# Nanobody edits at a tryptophan-bearing site on a response regulator

A tryptophan on a helix is the most distinctive residue of this site on a response regulator receiver protein from Cyanophyceae. Around it lie hydrophobic, polar and charged side chains from helices and loops. The structures and outcomes described here all come from a computational model, so they are plausible but have not been checked by experiment.

Target sequence: MSLTLVGTVLIVEDSPSELELMSHYLKESGYNVIKTSGAKEALEQAILQNPDAIVTDVVMPGMSGFELCRSLKKNPATQKLPIVICSSKNLEIDRLWAMKQGADVYITKPYTREQLLRAIKSVVI

Starting nanobody: EVQLVESGGGLVQPGGSLTLSCAASGSSFSAYEFAWYRQAPGKKRELVAGIISDGDTAYMDSVKGRFTISRDNAKNSVYLQMNSLRAEDTAVYYCAARNFDVSNYIYWGQGTLVTVSS

The two are predicted to dock like this:
Amino acid sequence: MSLTLVGTVLIVEDSPSELELMSHYLKESGYNVIKTSGAKEALEQAILQNPDAIVTDVVMPGMSGFELCRSLKKNPATQKLPIVICSSKNLEIDRLWAMKQGADVYITKPYTREQLLRAIKSVVI
Amino acid sequence: EVQLVESGGGLVQPGGSLTLSCAASGSSFSAYEFAWYRQAPGKKRELVAGIISDGDTAYMDSVKGRFTISRDNAKNSVYLQMNSLRAEDTAVYYCAARNFDVSNYIYWGQGTLVTVSS
């Protein structure tokens, strides 16, 4: 019955085409997906929906993905939420920053379906 | 756009200390993320340490515990305090900057030479 539901993933991406691609990959693998286009909406939805993981870009209008990570980790309601960063920032310093901000996994764009699913499975299951 | 000028390099003995400075001029200092890179003779340029706009820092394992990066927004300056220097720290040190929203560091200083030799 609904035992095939593997979890709920909140995704944060301001590019509509990238948001739809990521949503598609996750839904095909049995995840429920909550789509958001910015960090402030993502903060609200993380509290309200209590997802099993969040996937966020770094470069976004307004609050960045790094600022989002810091905010999630400061709030007791969301501090245990696993965080996957998916970003075109691909330098060694960016991975160091992500880990310092509390990210659990970092993947770079462009990514494959397999890379995304491996990252999510490592923090959800 | 920002221009970067490094200073403070020189000759120092192993175990010694040195402070590098990076003076930034141009537009909004606070909008940039800064890093120190170094390049030893015959080697590729490598990251040493980075600092973001809110003062958070990150270090490569090779310098962690010995080097401290900091910034002073009032003086538009970035610093690298280098302690317990070793011969392998000998390199030209570069200050680099980027806007937060881009991946690559595109603003670079001319570099300052640090020589660690007995």

Numbering is sequential along each chain, with no antibody scheme applied. Each edit is made to the nanobody and judged against the baseline, meaning the best design so far.

## Trial 1

What happens when Ile51→Val shortens a side chain in CDR2?

Prediction: The variant ranks about level with the baseline, which stays. Ile51 only grazes target Trp97, and valine makes no lasting contact, so the missing carbon probably contributes little to the interface.

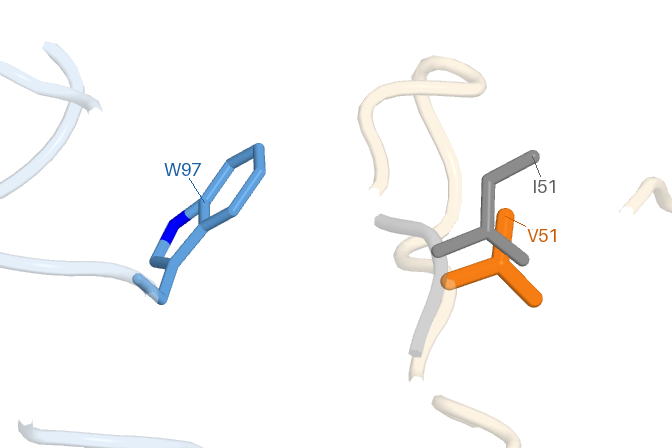
Ile51→Val beside target Trp97, with the old side chain gray, the new one orange and target residues blue. Each close-up shows one of several predicted models, with close polar atoms joined by dashes; only those that persist from model to model count as bonds in the text.

## Trial 2

How does the charge reversal Arg98→Asp in CDR3 fare?

Prediction: It is predicted to diminish binding greatly. Arg98 forms a salt bridge with target Asp94, although it also lies near the positive target Lys89. With aspartate, the nanobody cannot be placed reliably. A likely cause is that attraction to Asp94 turns into repulsion. Arginine stays.

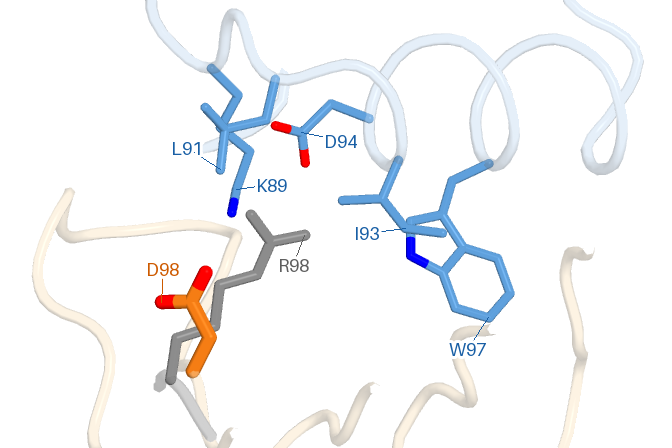
Arg98→Asp, overlaid on the baseline pose, with target Lys89, Leu91, Ile93, Asp94 and Trp97.

## Trial 3

What does Tyr105→Arg do in CDR3?

Prediction: The predicted effect is negative, and the edit is dropped. The tyrosine ring rests against target Leu91 and Ile93. The variant has no trustworthy pose to inspect, but a charged side chain is presumably a poorer partner for these hydrophobic residues.

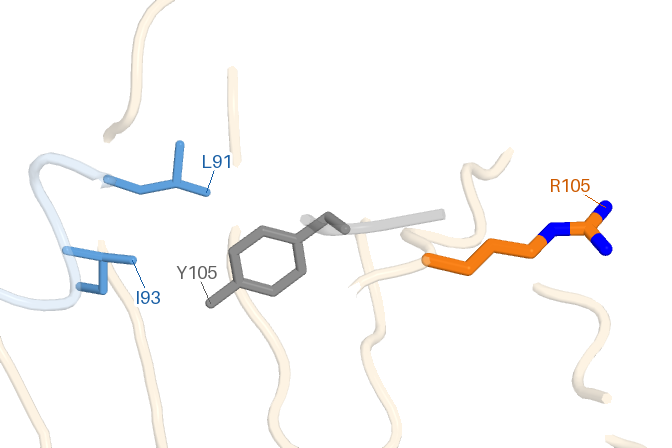
Tyr105→Arg, overlaid on the baseline pose, with target Leu91 and Ile93.

## Trial 4

Where does the CDR3 edit Phe100→Asp rank?

Prediction: It ranks about the same, so phenylalanine stays. Packing against target Val58 and Ser64 disappears, while the backbone hydrogen bond to target Lys89 survives. This suggests that the ring adds little in this design.

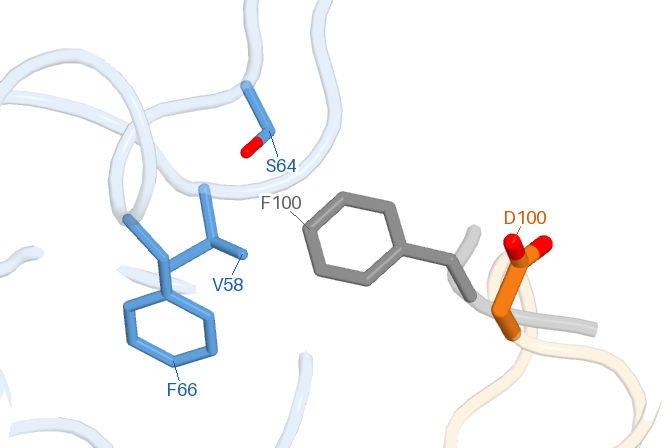
Phe100→Asp near target Val58, Ser64 and Phe66.

## Trial 5

What follows from Thr57→Gln in CDR2?

Prediction: The predicted effect is neutral, and the baseline stands. Both residues hydrogen-bond to target Lys100 through their backbone, which probably explains why swapping the side chain matters so little.

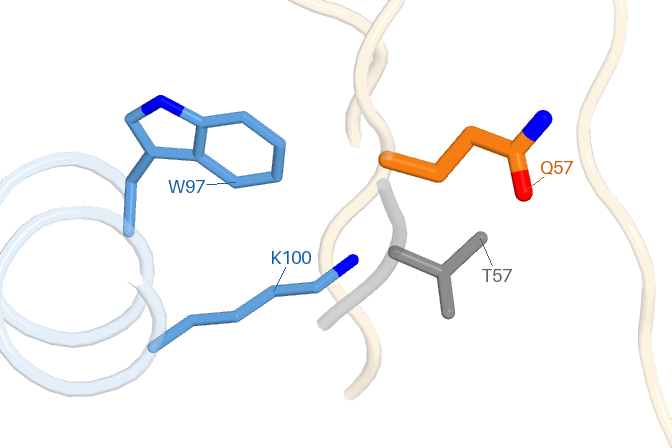
Thr57→Gln near target Trp97 and Lys100.

## Trial 6

How does the design respond to Ala58→Leu in CDR2?

Prediction: This edit is predicted to boost binding. Alanine scarcely reaches target Ile93, Leu96 and Trp97, whereas leucine nestles against all three, likely burying more of the helix's hydrophobic face.

Elsewhere, binder Met60 shifts from target Glu92 to Leu96, binder Ile106 meets target Leu91, and binder Asn104 hydrogen-bonds to target Asn90. Binder Val102 and Ser103 give up hydrogen bonds to target Lys89 and the Asn90 backbone, respectively. Leu58 joins the baseline.

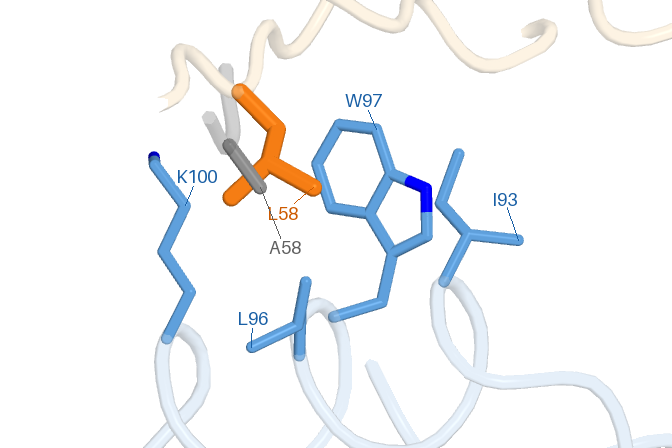
Ala58→Leu with target Ile93, Leu96, Trp97 and Lys100.

## Trial 7

What comes of lengthening a CDR3 acid with Asp101→Glu?

Prediction: Predicted binding is essentially unchanged, and aspartate stays. Asp101 lies against target Val59, which glutamate only brushes. The charge is preserved, and that contact appears to be minor.

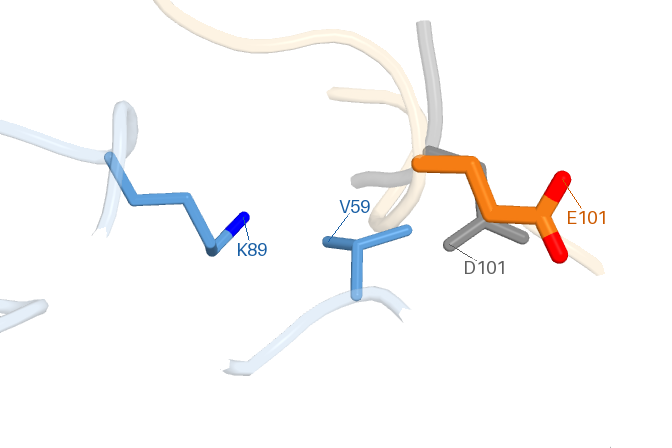
Asp101→Glu near target Val59 and Lys89.

## Trial 8

How does Leu58→Trp compare with the baseline?

Prediction: The variant ranks far lower. Leucine fits against target Ile93, Leu96 and Trp97, but with tryptophan the model finds no dependable arrangement of the complex. The rigid double ring is probably too large for the space. Leu58 remains.

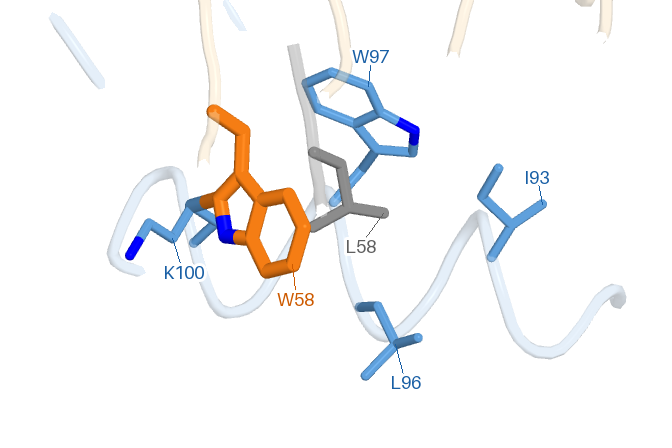
Leu58→Trp with target Ile93, Leu96, Trp97 and Lys100.

## Trial 9

What is the effect of Ile52→Met in CDR2?

Prediction: The predicted effect is positive. Methionine keeps isoleucine's contact with target Trp97 and also reaches target Phe66. Its flexible, unbranched chain may adapt better to the aromatic surface. Binder Asn104 also gains packing and a hydrogen bond with target Lys89. Met52 is carried forward with Leu58.

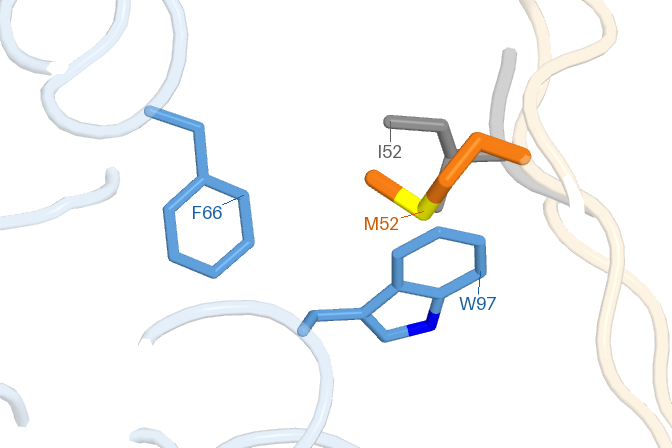
Ile52→Met with target Phe66 and Trp97.

## Trial 10

What happens when Gly50→Leu adds a side chain to CDR2?

Prediction: The edit is predicted to diminish binding sharply and is set aside. Glycine lightly touches target Ile93 and Trp97. Leucine presses against Trp97, but binder Met52 loses target Phe66, binder Leu58 loses target Ile93, and binder Asn104 loses its hydrogen bond to target Lys89. The added bulk seems to push the surrounding interface out of place.

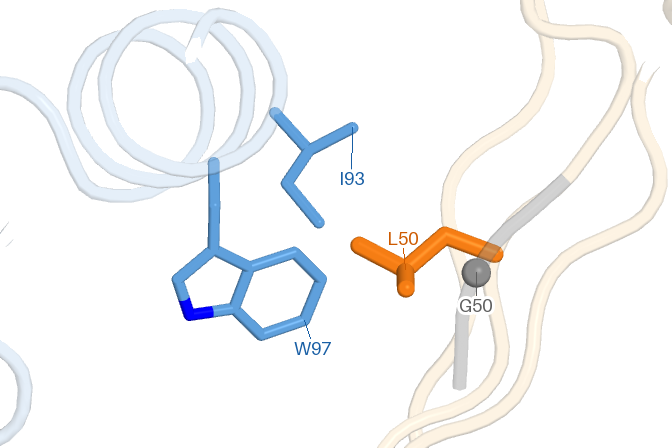
Gly50→Leu with target Ile93 and Trp97.

## Trial 11

How does Glu33→Phe in CDR1 fare?

Prediction: Its predicted effect is strongly negative, so glutamate stays. The edit removes a negative charge close to target Asp94, yet the ring merely skims target Trp97. Binder Asp56 stops packing against Trp97, and binder Leu58 parts from target Ile93. Accommodating the ring probably costs more than any relief from repulsion.

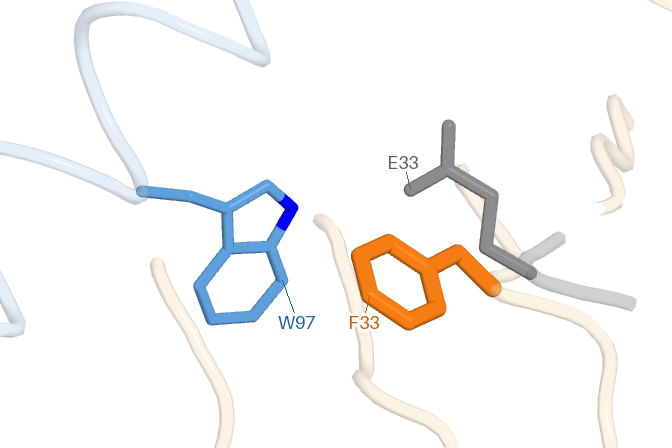
Glu33→Phe beside target Trp97.

## Trial 12

Where does Gly50→Ala rank?

Prediction: It ranks higher and becomes the baseline. The new methyl group packs against target Trp97, which glycine hardly reaches. Binder Asp56 gains a salt bridge to target Arg70 and a hydrogen bond to target Gln101, while binder Leu58 trades target Ile93 for Lys100. Together with trial 10, this suggests a gap with room for a methyl group but too little for leucine.

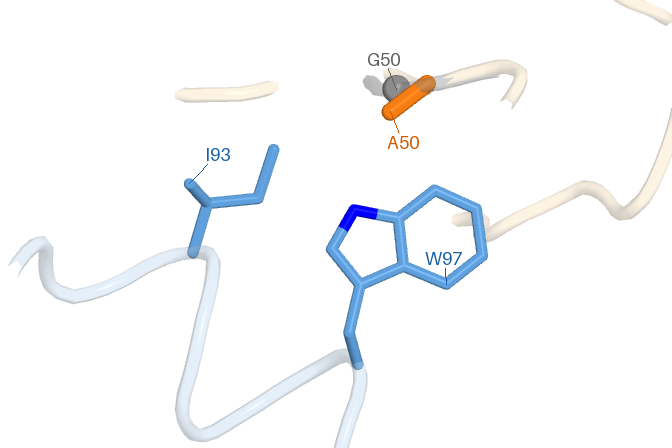
Gly50→Ala with target Ile93 and Trp97.

## Trial 13

What does Glu33→Gln, a change of charge at similar size, do?

Prediction: It is predicted to diminish binding and is not kept. In this baseline, Glu33 hydrogen-bonds to target Trp97 despite sitting near target Asp94. Glutamine makes only glancing contact with target Ile93 and Trp97. Binder Arg98 is no longer close to target Lys89, but that apparently fails to compensate. The carboxylate may be the better acceptor for the tryptophan's ring NH.

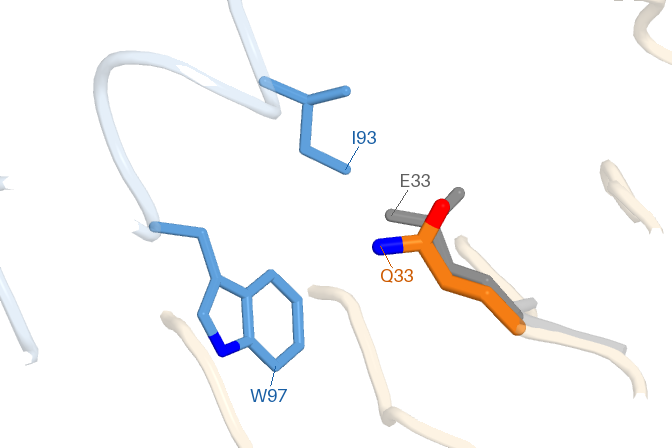
Glu33→Gln with target Ile93 and Trp97.

## Trial 14

How does Met52→Leu compare?

Prediction: Leucine ranks lower, and methionine stays. Met52 now packs only against target Trp97, as does leucine, so their direct contacts do not explain the difference. Binder Glu33 loses its hydrogen bond to Trp97, hinting that the branched side chain disturbs the fit around the ring.

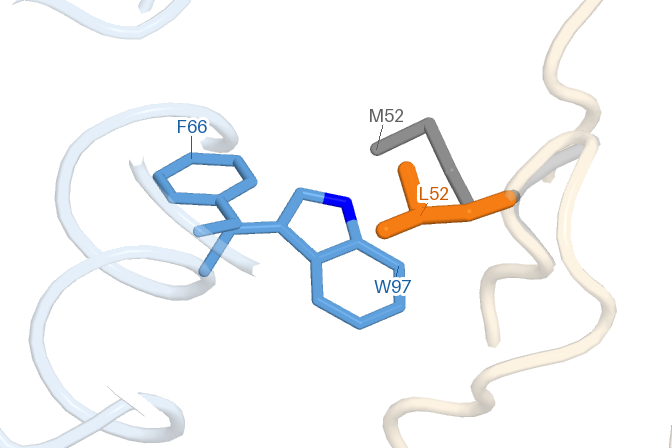
Met52→Leu with target Phe66 and Trp97.

## Trial 15

What does Leu58→Ala do with Ala50 and Met52 in place?

Prediction: The predicted effect is large and negative. Leucine contacts target Leu96, Trp97 and Lys100, while alanine retains only Trp97. Binder Asp54 and Asp56 both lose their salt bridges to target Arg70. New contacts from binder Ala50, Met60 and Phe100 to target Ile93, Glu92 and Val59, respectively, do not make up the loss. Leu58 seems to help seat CDR2, and it stays.

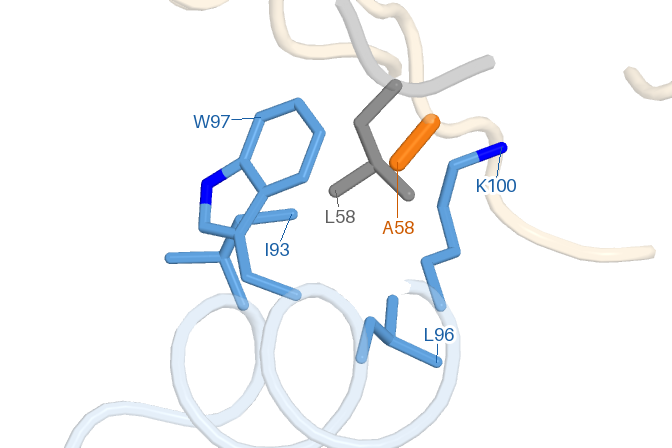
Leu58→Ala with target Ile93, Leu96, Trp97 and Lys100.

## Trial 16

What follows from Asn104→Asp in CDR3?

Prediction: The variant ranks lower, leaving the baseline unchanged. Asn104 hydrogen-bonds to target Lys89, Asn90 and the backbone of Ser88, and also lies against Lys89. Aspartate holds none of these contacts, plausibly because its side chain cannot donate a hydrogen bond as an amide can. Binder Asp56 also loses target Arg70 and binder Leu58 loses target Lys100, although binder Phe100 gains target Ser64.

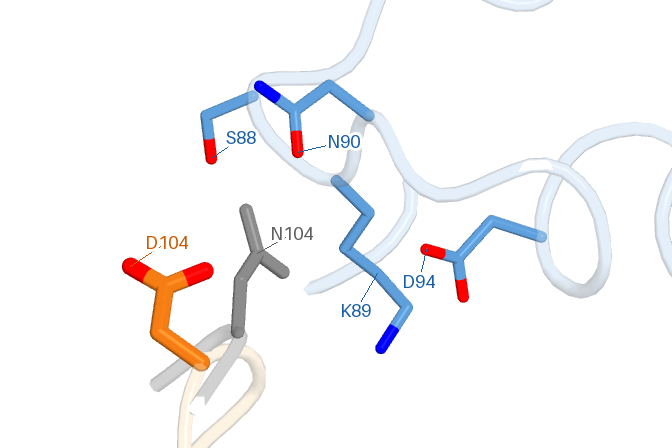
Asn104→Asp with target Ser88, Lys89, Asn90 and Asp94.

## Trial 17

How does the design respond to Met52→Trp?

Prediction: Tryptophan is predicted to diminish binding greatly and is dropped. It reaches target Phe66 in addition to methionine's partner, Trp97. However, binder Asp56 loses its hydrogen bond to target Gln101, and binder Leu58 leaves target Lys100. The large ring likely gains its contact by displacing its neighbors.

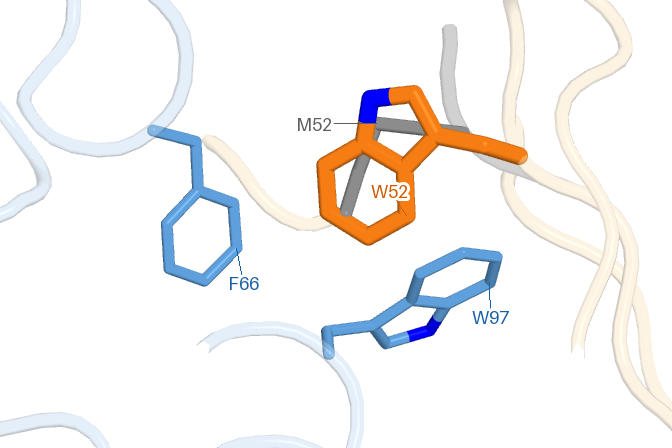
Met52→Trp with target Phe66 and Trp97.

## Trial 18

What is the effect of Met52→Lys?

Prediction: This variant ranks far lower, so Met52 stays. Lysine, like methionine, is unbranched and lies against target Trp97, but it brings a charge that may be costly to bury. Binder Glu33 loses its hydrogen bond to Trp97, and binder Asp56 loses its salt bridge to target Arg70.

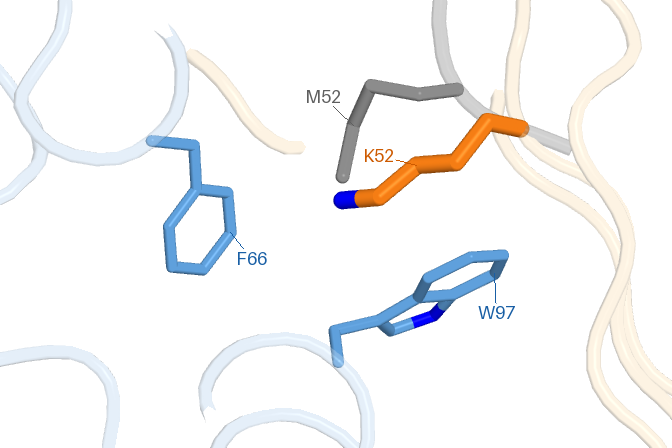
Met52→Lys with target Phe66 and Trp97.

## What this target wants from a binder

The best design carries Gly50→Ala/Ile52→Met/Ala58→Leu. It ranks far higher than the start, and its interface is predicted with confidence.

Final nanobody: EVQLVESGGGLVQPGGSLTLSCAASGSSFSAYEFAWYRQAPGKKRELVAAIMSDGDTLYMDSVKGRFTISRDNAKNSVYLQMNSLRAEDTAVYYCAARNFDVSNYIYWGQGTLVTVSS

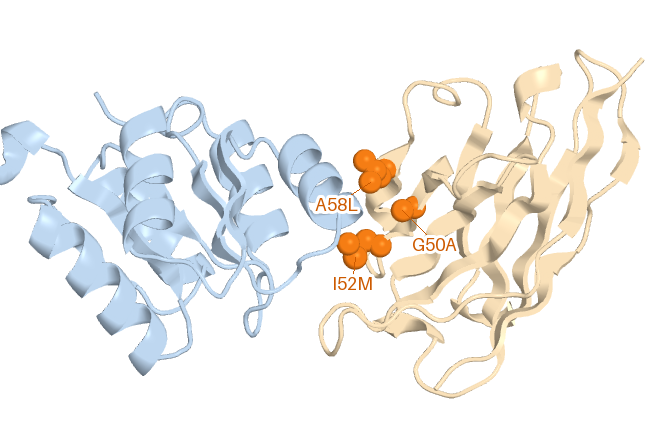
The final complex, with the target pale blue, the binder pale orange and side chains that differ from the start as orange spheres.

The predictions favor closely sized hydrophobic side chains around target Trp97: a small alanine at binder position 50, a flexible methionine at 52, and a leucine at 58 that also reaches target Leu96 and Lys100.

They also favor keeping the surrounding polar contacts. Binder Glu33 hydrogen-bonds to target Trp97, binder Arg98 pairs with target Asp94, and binder Asn104 engages the target loop from Ser88 to Asn90. Binder Asp54 and Asp56 form modelled salt bridges to target Arg70, though no trial edits them. The substitutions tried at binder positions 51, 57, 100 and 101 make little difference.

On the binder, the predictions disfavor leucine at 50, tryptophan at 52 or 58, branching or a positive charge at 52, and shrinking 58 to alanine. They also weigh against phenylalanine or glutamine at 33, aspartate at 98 or 104, and arginine at 105. Near target Trp97, they favor filling the available space without crowding the contacts around it.